The target was an SMI1/KNR4 family protein from Bacteroidales.

Target sequence: MTVEDFINKAKNQDSRNFFEPYTGDISSVPSGIVELYRKANPINVEIDTRKFGSIHFYPLEDLENLKNDYSFMPKDSFIFASNNGDPIFIENSRFYITYESRFNPEQLSDSFESFLDYIKIK

Starting nanobody, numbered sequentially along the chain: QVQLQESGGGLVQAGGSLRLSCAASGQTSTLRVMGWFRQAPGKEREFVALIRLSSGNAYYADSVQGRFTISRDNAETTVYLQMNSLKPEDTAVYYCAAIRPSRPGSRDENFYWGQGTQVTVSS

The two are predicted to dock like this:
């Protein structure tokens, strides 16, 4: 699933799902997800999926403050979404989730587009 | 923690204009985005316009682009919707919305709604 397909599915699910291009500094964003933010920074987007139920995608400008909610996570983990509060993140160019407020990662995919396929967006 | 109060709704003839206002009160310093949604009878609530408070960048639904203008007054944490060239299909309850920085959990915890103001456009 491309970033464009993701945007269209998100908008069709709920009119509150909104996106805007990010115009700030993206130098710290992992290359595997930077295209999302450059094209379509998610503004408090929530997506229904068959595999996980609801997944919340966070705007880039909120990610630094989001780390305060995930103090059990390594500081170098790039947390960009959550499922029922469980953080979804990038580490070493791969996509993970961890459960129960502890760092025990389960790999979901090797790329953002395959991550979008993996979660089975309704 | 944040209250939104809409005003400026009413009855207007097709082709006319209205200006809606939404004042935010309470803990408003964290608000990032404000805007407008609308809901016609028997329809789902739909996006109309949003404005990023820090930059003033504005975004519009295709159905209102070129006719509606959103603006802000950051000193009073107020947004306005200037609605020109109104059509009968613009008839709806217009809801102010505000978005604060996201936290883990449901989107509903970061998204505030006003009570709504009725706009009726007669033919």
């Amino acid at each position: 699933m491309t970033v464009e397909d993701f945007i269209n599915k998100a908008k069709n699910q709920d009119s509150r799902n909104f996106f805007e291009p990010y115009t700030g500094d993206i130098s710290s964003v992992p290359s595997g997800i930077v295209e999302l933010y450059r094209k379509a920074n998610p503004i408090n987007v929530e997506i229904d999926t068959r595999k996980f139920g609801s997944i919340h995608f966070y705007p880039l400008e909120d990610l630094e403050n989001l780390k305060n909610d995930y103090s059990f996570m390594p500081k170098d983990s790039f947390i960009f979404a959550s499922n029922n509060g469980d953080p979804i993140f990038i580490e070493n160019s791969r996509f993970y989730i961890t459960y129960e407020s502890r760092f025990n990662p389960e790999q979901l995919s090797d790329s953002f587009e395959s991550f979008l396929d993996y979660i089975k967006i309704k | 923690q944040v209250q939104l109060q809409e005003s400026g709704g009413g009855l207007v003839q097709a082709g006319g204009s209205l200006r809606l206002s939404c004042a935010a009160s309470g803990q408003t310093s964290t608000l990032r985005v404000m805007g407008w949604f609308r809901q016609a009878p028997g329809k789902e609530r739909e996006f109309v316009a949003l404005i990023r408070l820090s930059s003033g960048n504005a975004y519009y639904a295709d159905s209102v682009q070129g006719r509606f203008t959103i603006s802000r007054d950051n000193a009073e944490t107020t947004v306005y919707l200037q609605m020109n060239s109104l059509k009968p299909e613009d008839t709806a309850v217009y809801y102010c919305a505000a978005i604060r920085p996201s936290r883990p959990g449901s989107r509903d915890e970061n998204f505030y709604w006003g009570q709504g103001t009725q706009v009726t456009v007669s033919s």

All structures and binding outcomes described here were computed, and none was measured.

## Round 1: Arg103 and Arg107

After Arg103 to Tyr and Arg107 to Lys, both in the binder's CDR3 loop, predicted affinity was greatly reduced. Arg103 had formed a salt bridge with target Asp69. Arg107 had paired with target Asp14, hydrogen-bonded to Asn17 and rested against Arg16, Asn44 and Glu46. The variant could not be placed reliably on the target, so its contacts were unknown. The starting design remained the reference, the best design so far.

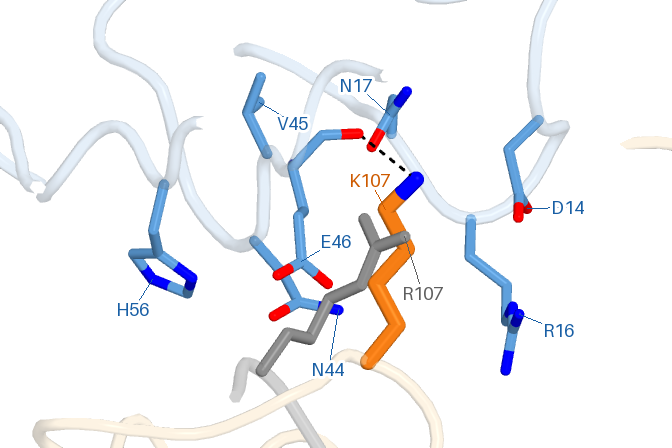
Arg107 to Lys near target Asp14, Arg16 and Asn17, with the old side chain gray, the new one orange and target residues blue. The close-ups each come from a single predicted structure, whose polar contacts are dashed; the text counts only contacts that most of the models share.

## Round 2: Ile99 and Pro104

The CDR3 variant carrying Ile99 to Arg and Pro104 to Ile was predicted to be a weaker binder than the reference. Position 99 exchanged packing against target Asn44 for contact with Pro59 and a salt bridge to Asp62. Ile104 kept the proline's contacts with target Asp69 and Tyr70 but lost Leu66, while binder Phe37 parted from target Ser15 and Arg16. The added charge pair apparently could not offset the poorer fit, and neither mutation was kept.

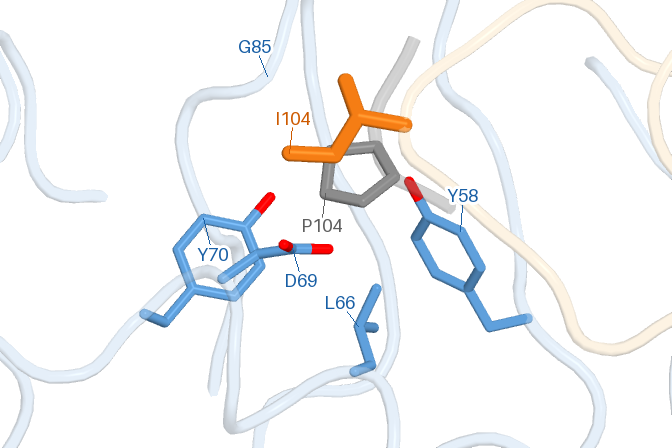
Pro104 to Ile beside target Leu66, Asp69 and Tyr70.

## Round 3: Ser106 and Arg107

Under Ser106 to Pro and Arg107 to Lys, interaction with the target was predicted to be disfavoured. Position 106 only grazed target Glu46 before and after, and Lys107 reproduced the arginine's contacts, including the salt bridge to target Asp14. Binder Phe37 lost contact with target Ser15, but the contacts otherwise offered little explanation. The reference was unchanged.

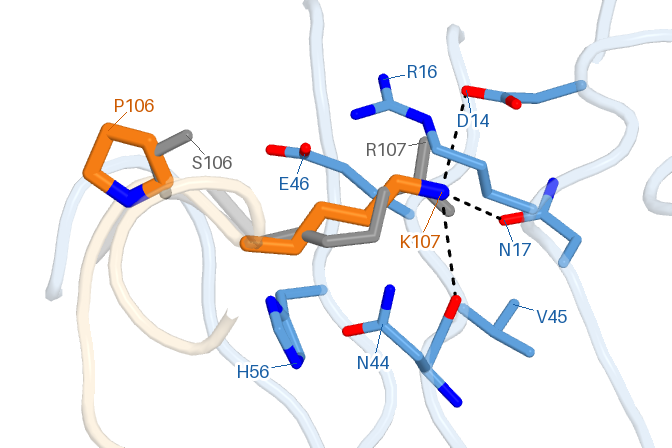
Arg107 to Lys and Ser106 to Pro near target Asp14, Asn17 and Glu46.

## Round 4: Pro101 and Phe111

With Pro101 to Val and Phe111 to Tyr in CDR3, the modelled binder gripped the target better. Tyr111 preserved the ring's packing against target Arg16, added a hydrogen bond to that residue's backbone and reached target Asn44. Val101 lay lightly against target Asp62 and Asn65, and binder Gly105 gained a backbone hydrogen bond to target Tyr58. The tyrosine hydroxyl plausibly helped, although its effect was not isolated. Both mutations entered the reference.

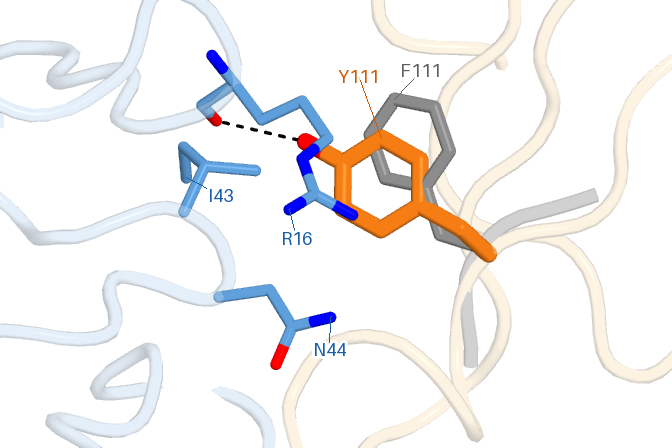
Phe111 to Tyr beside target Arg16, Ile43 and Asn44.

## Round 5: Gly105 and Arg107

The sequence containing Gly105 to Leu and Arg107 to Asn was predicted to bind far more loosely. In the reference, the Gly105 backbone hydrogen-bonded to target His56 and Tyr58, and Arg107 reached target Asp14. No dependable model of the new complex emerged. Leucine may have crowded the close backbone approach, and the short, neutral asparagine could not have supplied a salt bridge. The variant was discarded.

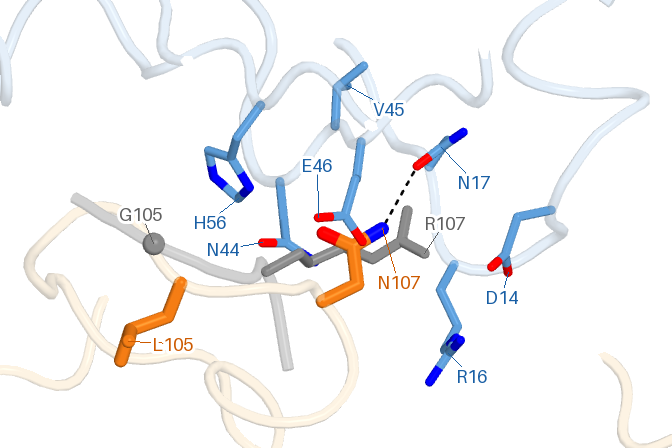
Arg107 to Asn and Gly105 to Leu near target Asp14, Glu46 and His56.

## Round 6: Ser102 and Tyr111

Relative to the reference, Ser102 to Gly and Tyr111 to Leu sharply lowered computed affinity. In CDR3, Gly102 retained the backbone hydrogen bond to target Asp62 but lost the serine's side-chain bond to it, along with packing against target Tyr58 and Asp62. Leu111 still touched target Arg16 without bonding to its backbone. Each mutation removed a bonded hydroxyl, a likely source of the decline, and neither was retained.

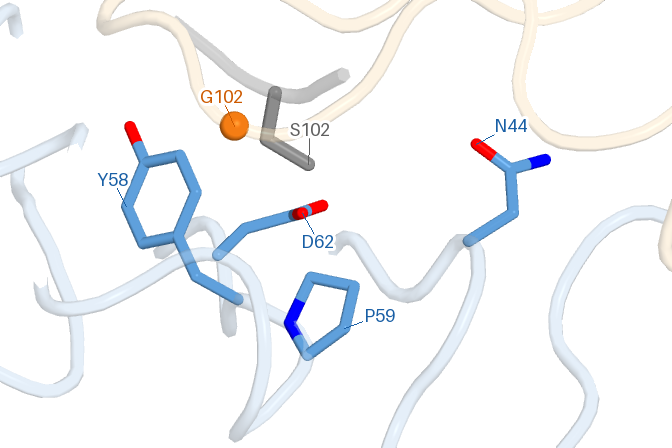
Ser102 to Gly beside target Tyr58, Pro59 and Asp62.

## Round 7: Val101 and Arg107

Predicted affinity after Val101 to Ala and Arg107 to Phe was much reduced. Ala101, like the valine, made only marginal contact. Phe107 lay against target Arg16, Asn44, Val45 and Glu46, but its ring could not replace the polar bonds to Asp14 and Asn17. Binder Ser102 and Gly105 also lost hydrogen bonds, suggesting that the disturbance spread along the loop. The reference stood.

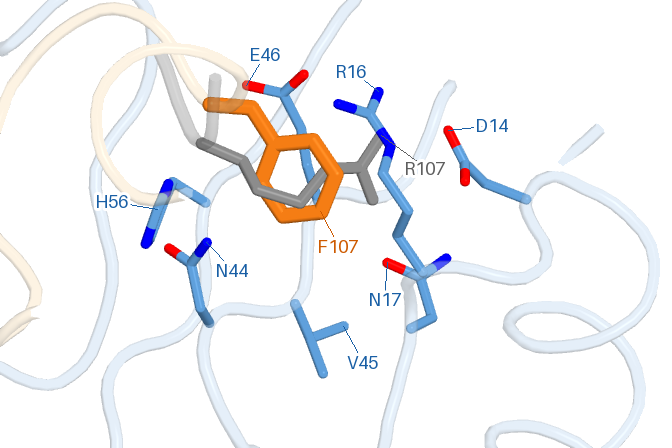
Arg107 to Phe among target Arg16, Asn44, Val45 and Glu46.

## Round 8: Arg103 and Arg107

Arg103 to Thr with Arg107 to Ile gave a weaker predicted binder than the reference. Thr103 gave up the salt bridge to target Asp69 and merely brushed His56 and Tyr58. Ile107 packed broadly, reaching target Val45 and His56, but lacked the bonds to Asp14 and Asn17. Hydrophobic contact again seemed a poor substitute in this polar site, and the pair was dropped.

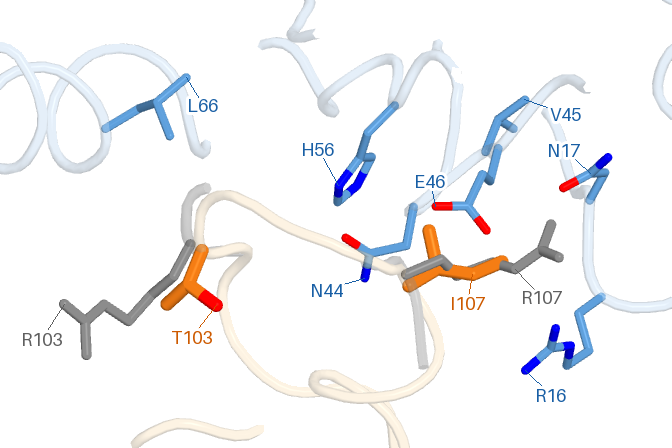
Arg107 to Ile and Arg103 to Thr near target Asn44, Glu46 and His56.

## Round 9: Arg103 and Tyr111

Under Arg103 to Gly and Tyr111 to Arg, binding was predicted to be strongly disfavoured. Glycine removed the partner of target Asp69 and may have loosened the loop, while arginine introduced a positive charge where tyrosine had lain against target Arg16. Repulsion there was plausible but conjectural, because the variant's position on the target was uncertain. Neither mutation was carried forward.

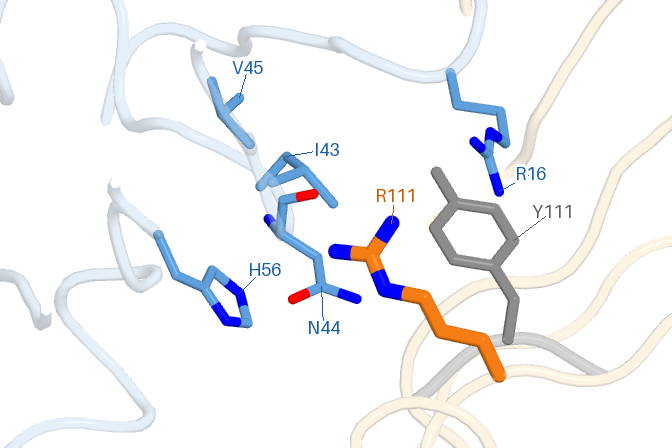
Tyr111 to Arg, with the variant superimposed on the earlier design's pose, near target Arg16 and Asn44.

## Round 10: Ser54 and Ser106

With Ser54 to Asp in CDR2 and Ser106 to Pro in CDR3, the binder was expected to hold the target more firmly. The contacts did not readily explain this. Position 54, previously without a steady partner, now placed a negative charge near target Glu61, and Pro106 remained peripheral, although binder Val101 gained packing against target Asn65. Proline may have stiffened the loop, which would point to Lys107 as the liability in round 3, but it was never tested alone. This variant became the reference.

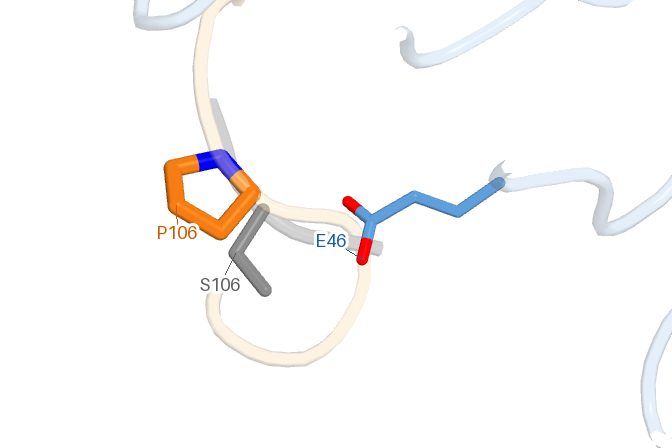
Ser106 to Pro beside target Glu46.

## Round 11: Leu50 and Asp108

The sequence containing Leu50 to Tyr in CDR2 and Asp108 to Thr in CDR3 bound more loosely in the prediction. Tyr50 packed against target Phe18, as leucine had, without finding a new partner. Thr108 lost the aspartate's salt bridge to target Arg16 and made no lasting contact in its place. The missing charge pair seemed the likelier cause, and the reference was retained.

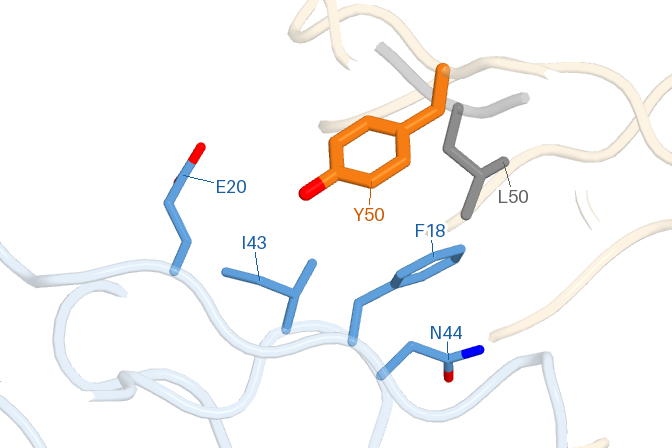
Leu50 to Tyr near target Phe18, Glu20 and Ile43.

## Round 12: Thr30 and Val33

Against the reference, the CDR1 mutations Thr30 to Ile and Val33 to Met raised predicted affinity. Position 30 made no consistent contact in either form. Whereas Val33 had scarcely reached target Ile43, the longer methionine settled against both Ile43 and Phe18, probably covering this hydrophobic patch more fully. The salt bridge from binder Arg103 to target Asp69 disappeared, suggesting that it was dispensable. Both mutations joined the reference.

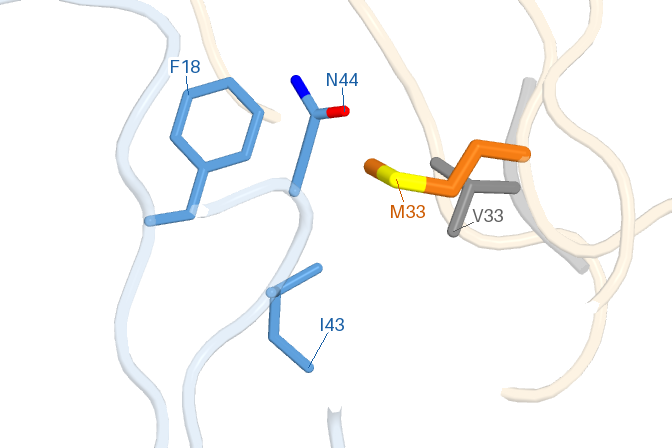
Val33 to Met beside target Phe18, Ile43 and Asn44.

## Round 13: Arg52 and Ser102

After Arg52 to Glu in CDR2 and Ser102 to Gly, computed affinity fell steeply. Arg52 had formed salt bridges with target Glu20 and Glu61; glutamate lost both and set a like charge beside Glu61. Gly102 again lacked the side-chain hydrogen bond to target Asp62. Both changes probably suited this acidic surface poorly, and neither was adopted.

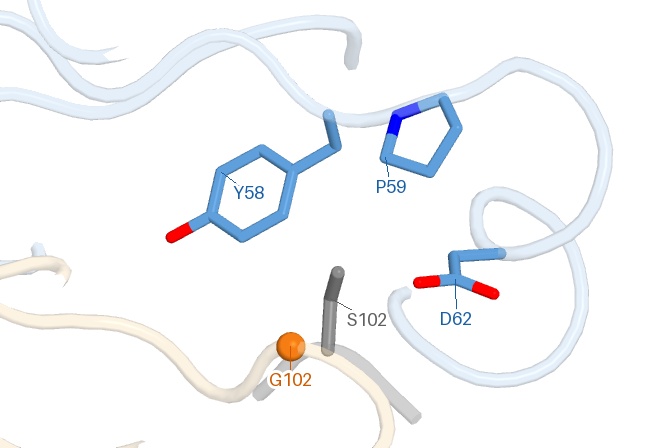
Ser102 to Gly near target Tyr58, Pro59 and Asp62.

## Round 14: Arg52 and Ser102

The variant with Arg52 to His and Ser102 to Arg was a far weaker binder by prediction. His52 touched target Glu61 and hydrogen-bonded to Asp62, replacing the arginine's salt bridges. Arg102 left target Asp62 and Tyr58 to pair with Glu46 and lie against His56. The binder shifted on the target, perhaps because arginine did not fit the serine's niche. The reference was kept.

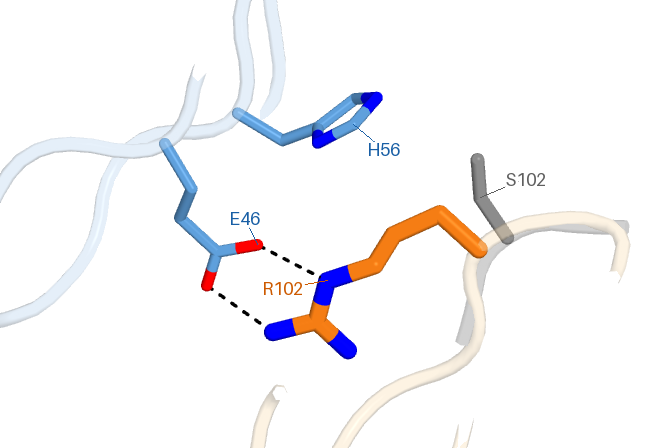
Ser102 to Arg, with the old binder superimposed on the new pose, near target Glu46 and His56.

## Round 15: Ser102 and Pro106

Under Ser102 to Leu and Pro106 to Phe, the modelled interaction was heavily disfavoured. Leu102 packed against target Tyr58 and Pro59 but no longer hydrogen-bonded to Asp62, while Phe106 lost even the proline's glancing contacts. Every replacement of Ser102 had thus removed its hydroxyl bond and accompanied a large decline, implicating the serine without isolating it. The variant was set aside.

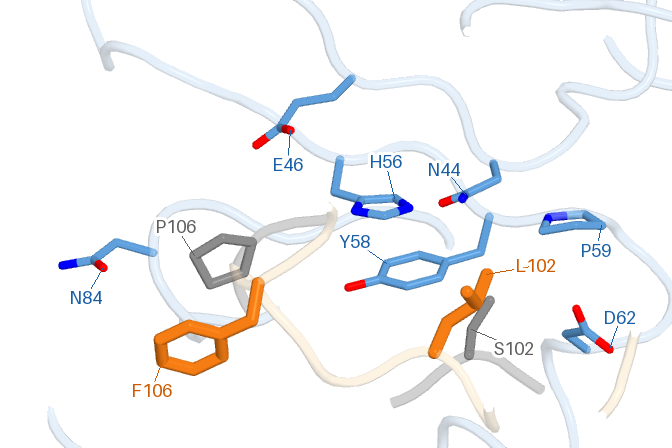
Ser102 to Leu and Pro106 to Phe near target His56, Tyr58, Pro59 and Asp62.

## Round 16: Met33 and Val101

With Met33 to Tyr and Val101 to Pro, the binder's predicted grip was much worse. Tyr33 kept contact with target Ile43 but traded Phe18 for packing and a hydrogen bond with Glu20. Pro101, the starting residue, only skimmed target Asp62, against which valine had packed. The new polar bond apparently did not repay the lost packing, and the reference was unchanged.

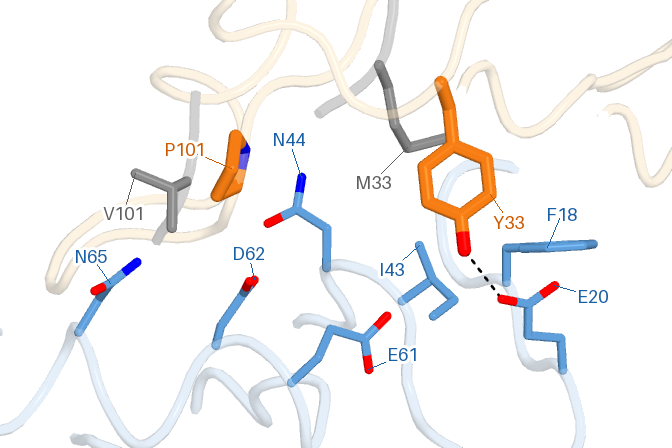
Met33 to Tyr and Val101 to Pro near target Phe18, Glu20, Ile43 and Asp62.

## Round 17: Arg52 and Gly105

The sequence containing Arg52 to Asn and Gly105 to Gln was computed to bind far less tightly. Neutral Asn52 offered a hydrogen bond to target Glu20 in place of the salt bridges to Glu20 and Glu61. Gln105 lost the backbone bonds to target His56 and Tyr58, consistent with there being little room for a side chain. Binder Arg103 regained its salt bridge to target Asp69, but the variant did not displace the reference.

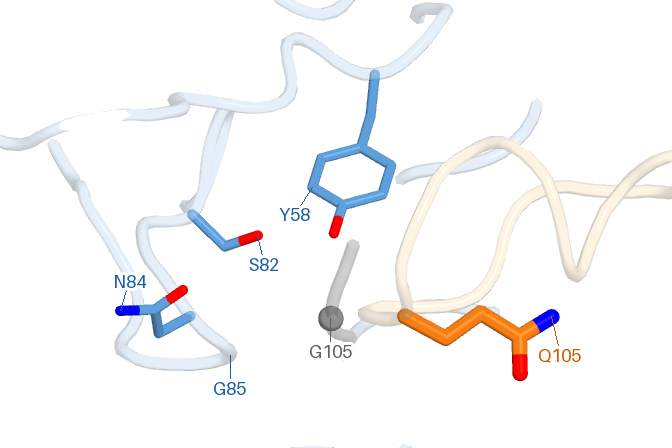
Gly105 to Gln near target Tyr58, Ser82, Asn84 and Gly85.

## The resulting design

The best design came from round 12 and was predicted to bind far better than the starting nanobody. It carried Thr30 to Ile, Val33 to Met, Ser54 to Asp, Pro101 to Val, Ser106 to Pro and Phe111 to Tyr.

Final sequence: QVQLQESGGGLVQAGGSLRLSCAASGQTSILRMMGWFRQAPGKEREFVALIRLDSGNAYYADSVQGRFTISRDNAETTVYLQMNSLKPEDTAVYYCAAIRVSRPGPRDENYYWGQGTQVTVSS

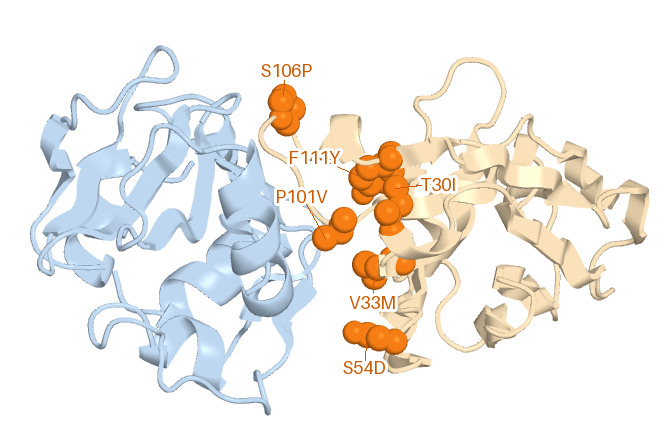
The final complex, with the target pale blue, the binder pale orange and side chains that differ from the start as orange spheres.

Because mutations came in pairs, preferences at single positions remained inferences. In CDR3, the predictions favoured a small hydroxyl side chain at 102 for target Asp62, proline at 104 against target Leu66 and Tyr70, and glycine at 105 for backbone bonding to target His56 and Tyr58. They also favoured matched charges, with binder Arg107 facing target Asp14, binder Asp108 facing target Arg16, and binder Arg52 between target Glu20 and Glu61.

Gains accompanied modest additions around this core: a flexible hydrophobic methionine at 33 over target Phe18 and Ile43, valine at 101 beside target Asp62, and a hydrogen-bonding aromatic ring at 111 near target Asn44. The predictions argued against adding bulk at 102 or 105, removing the hydroxyls at 102 or 111, and replacing Arg52 or Arg107, where at 107 even lysine appeared insufficient. Overall, they favoured designs that extended packing while preserving the central polar contacts.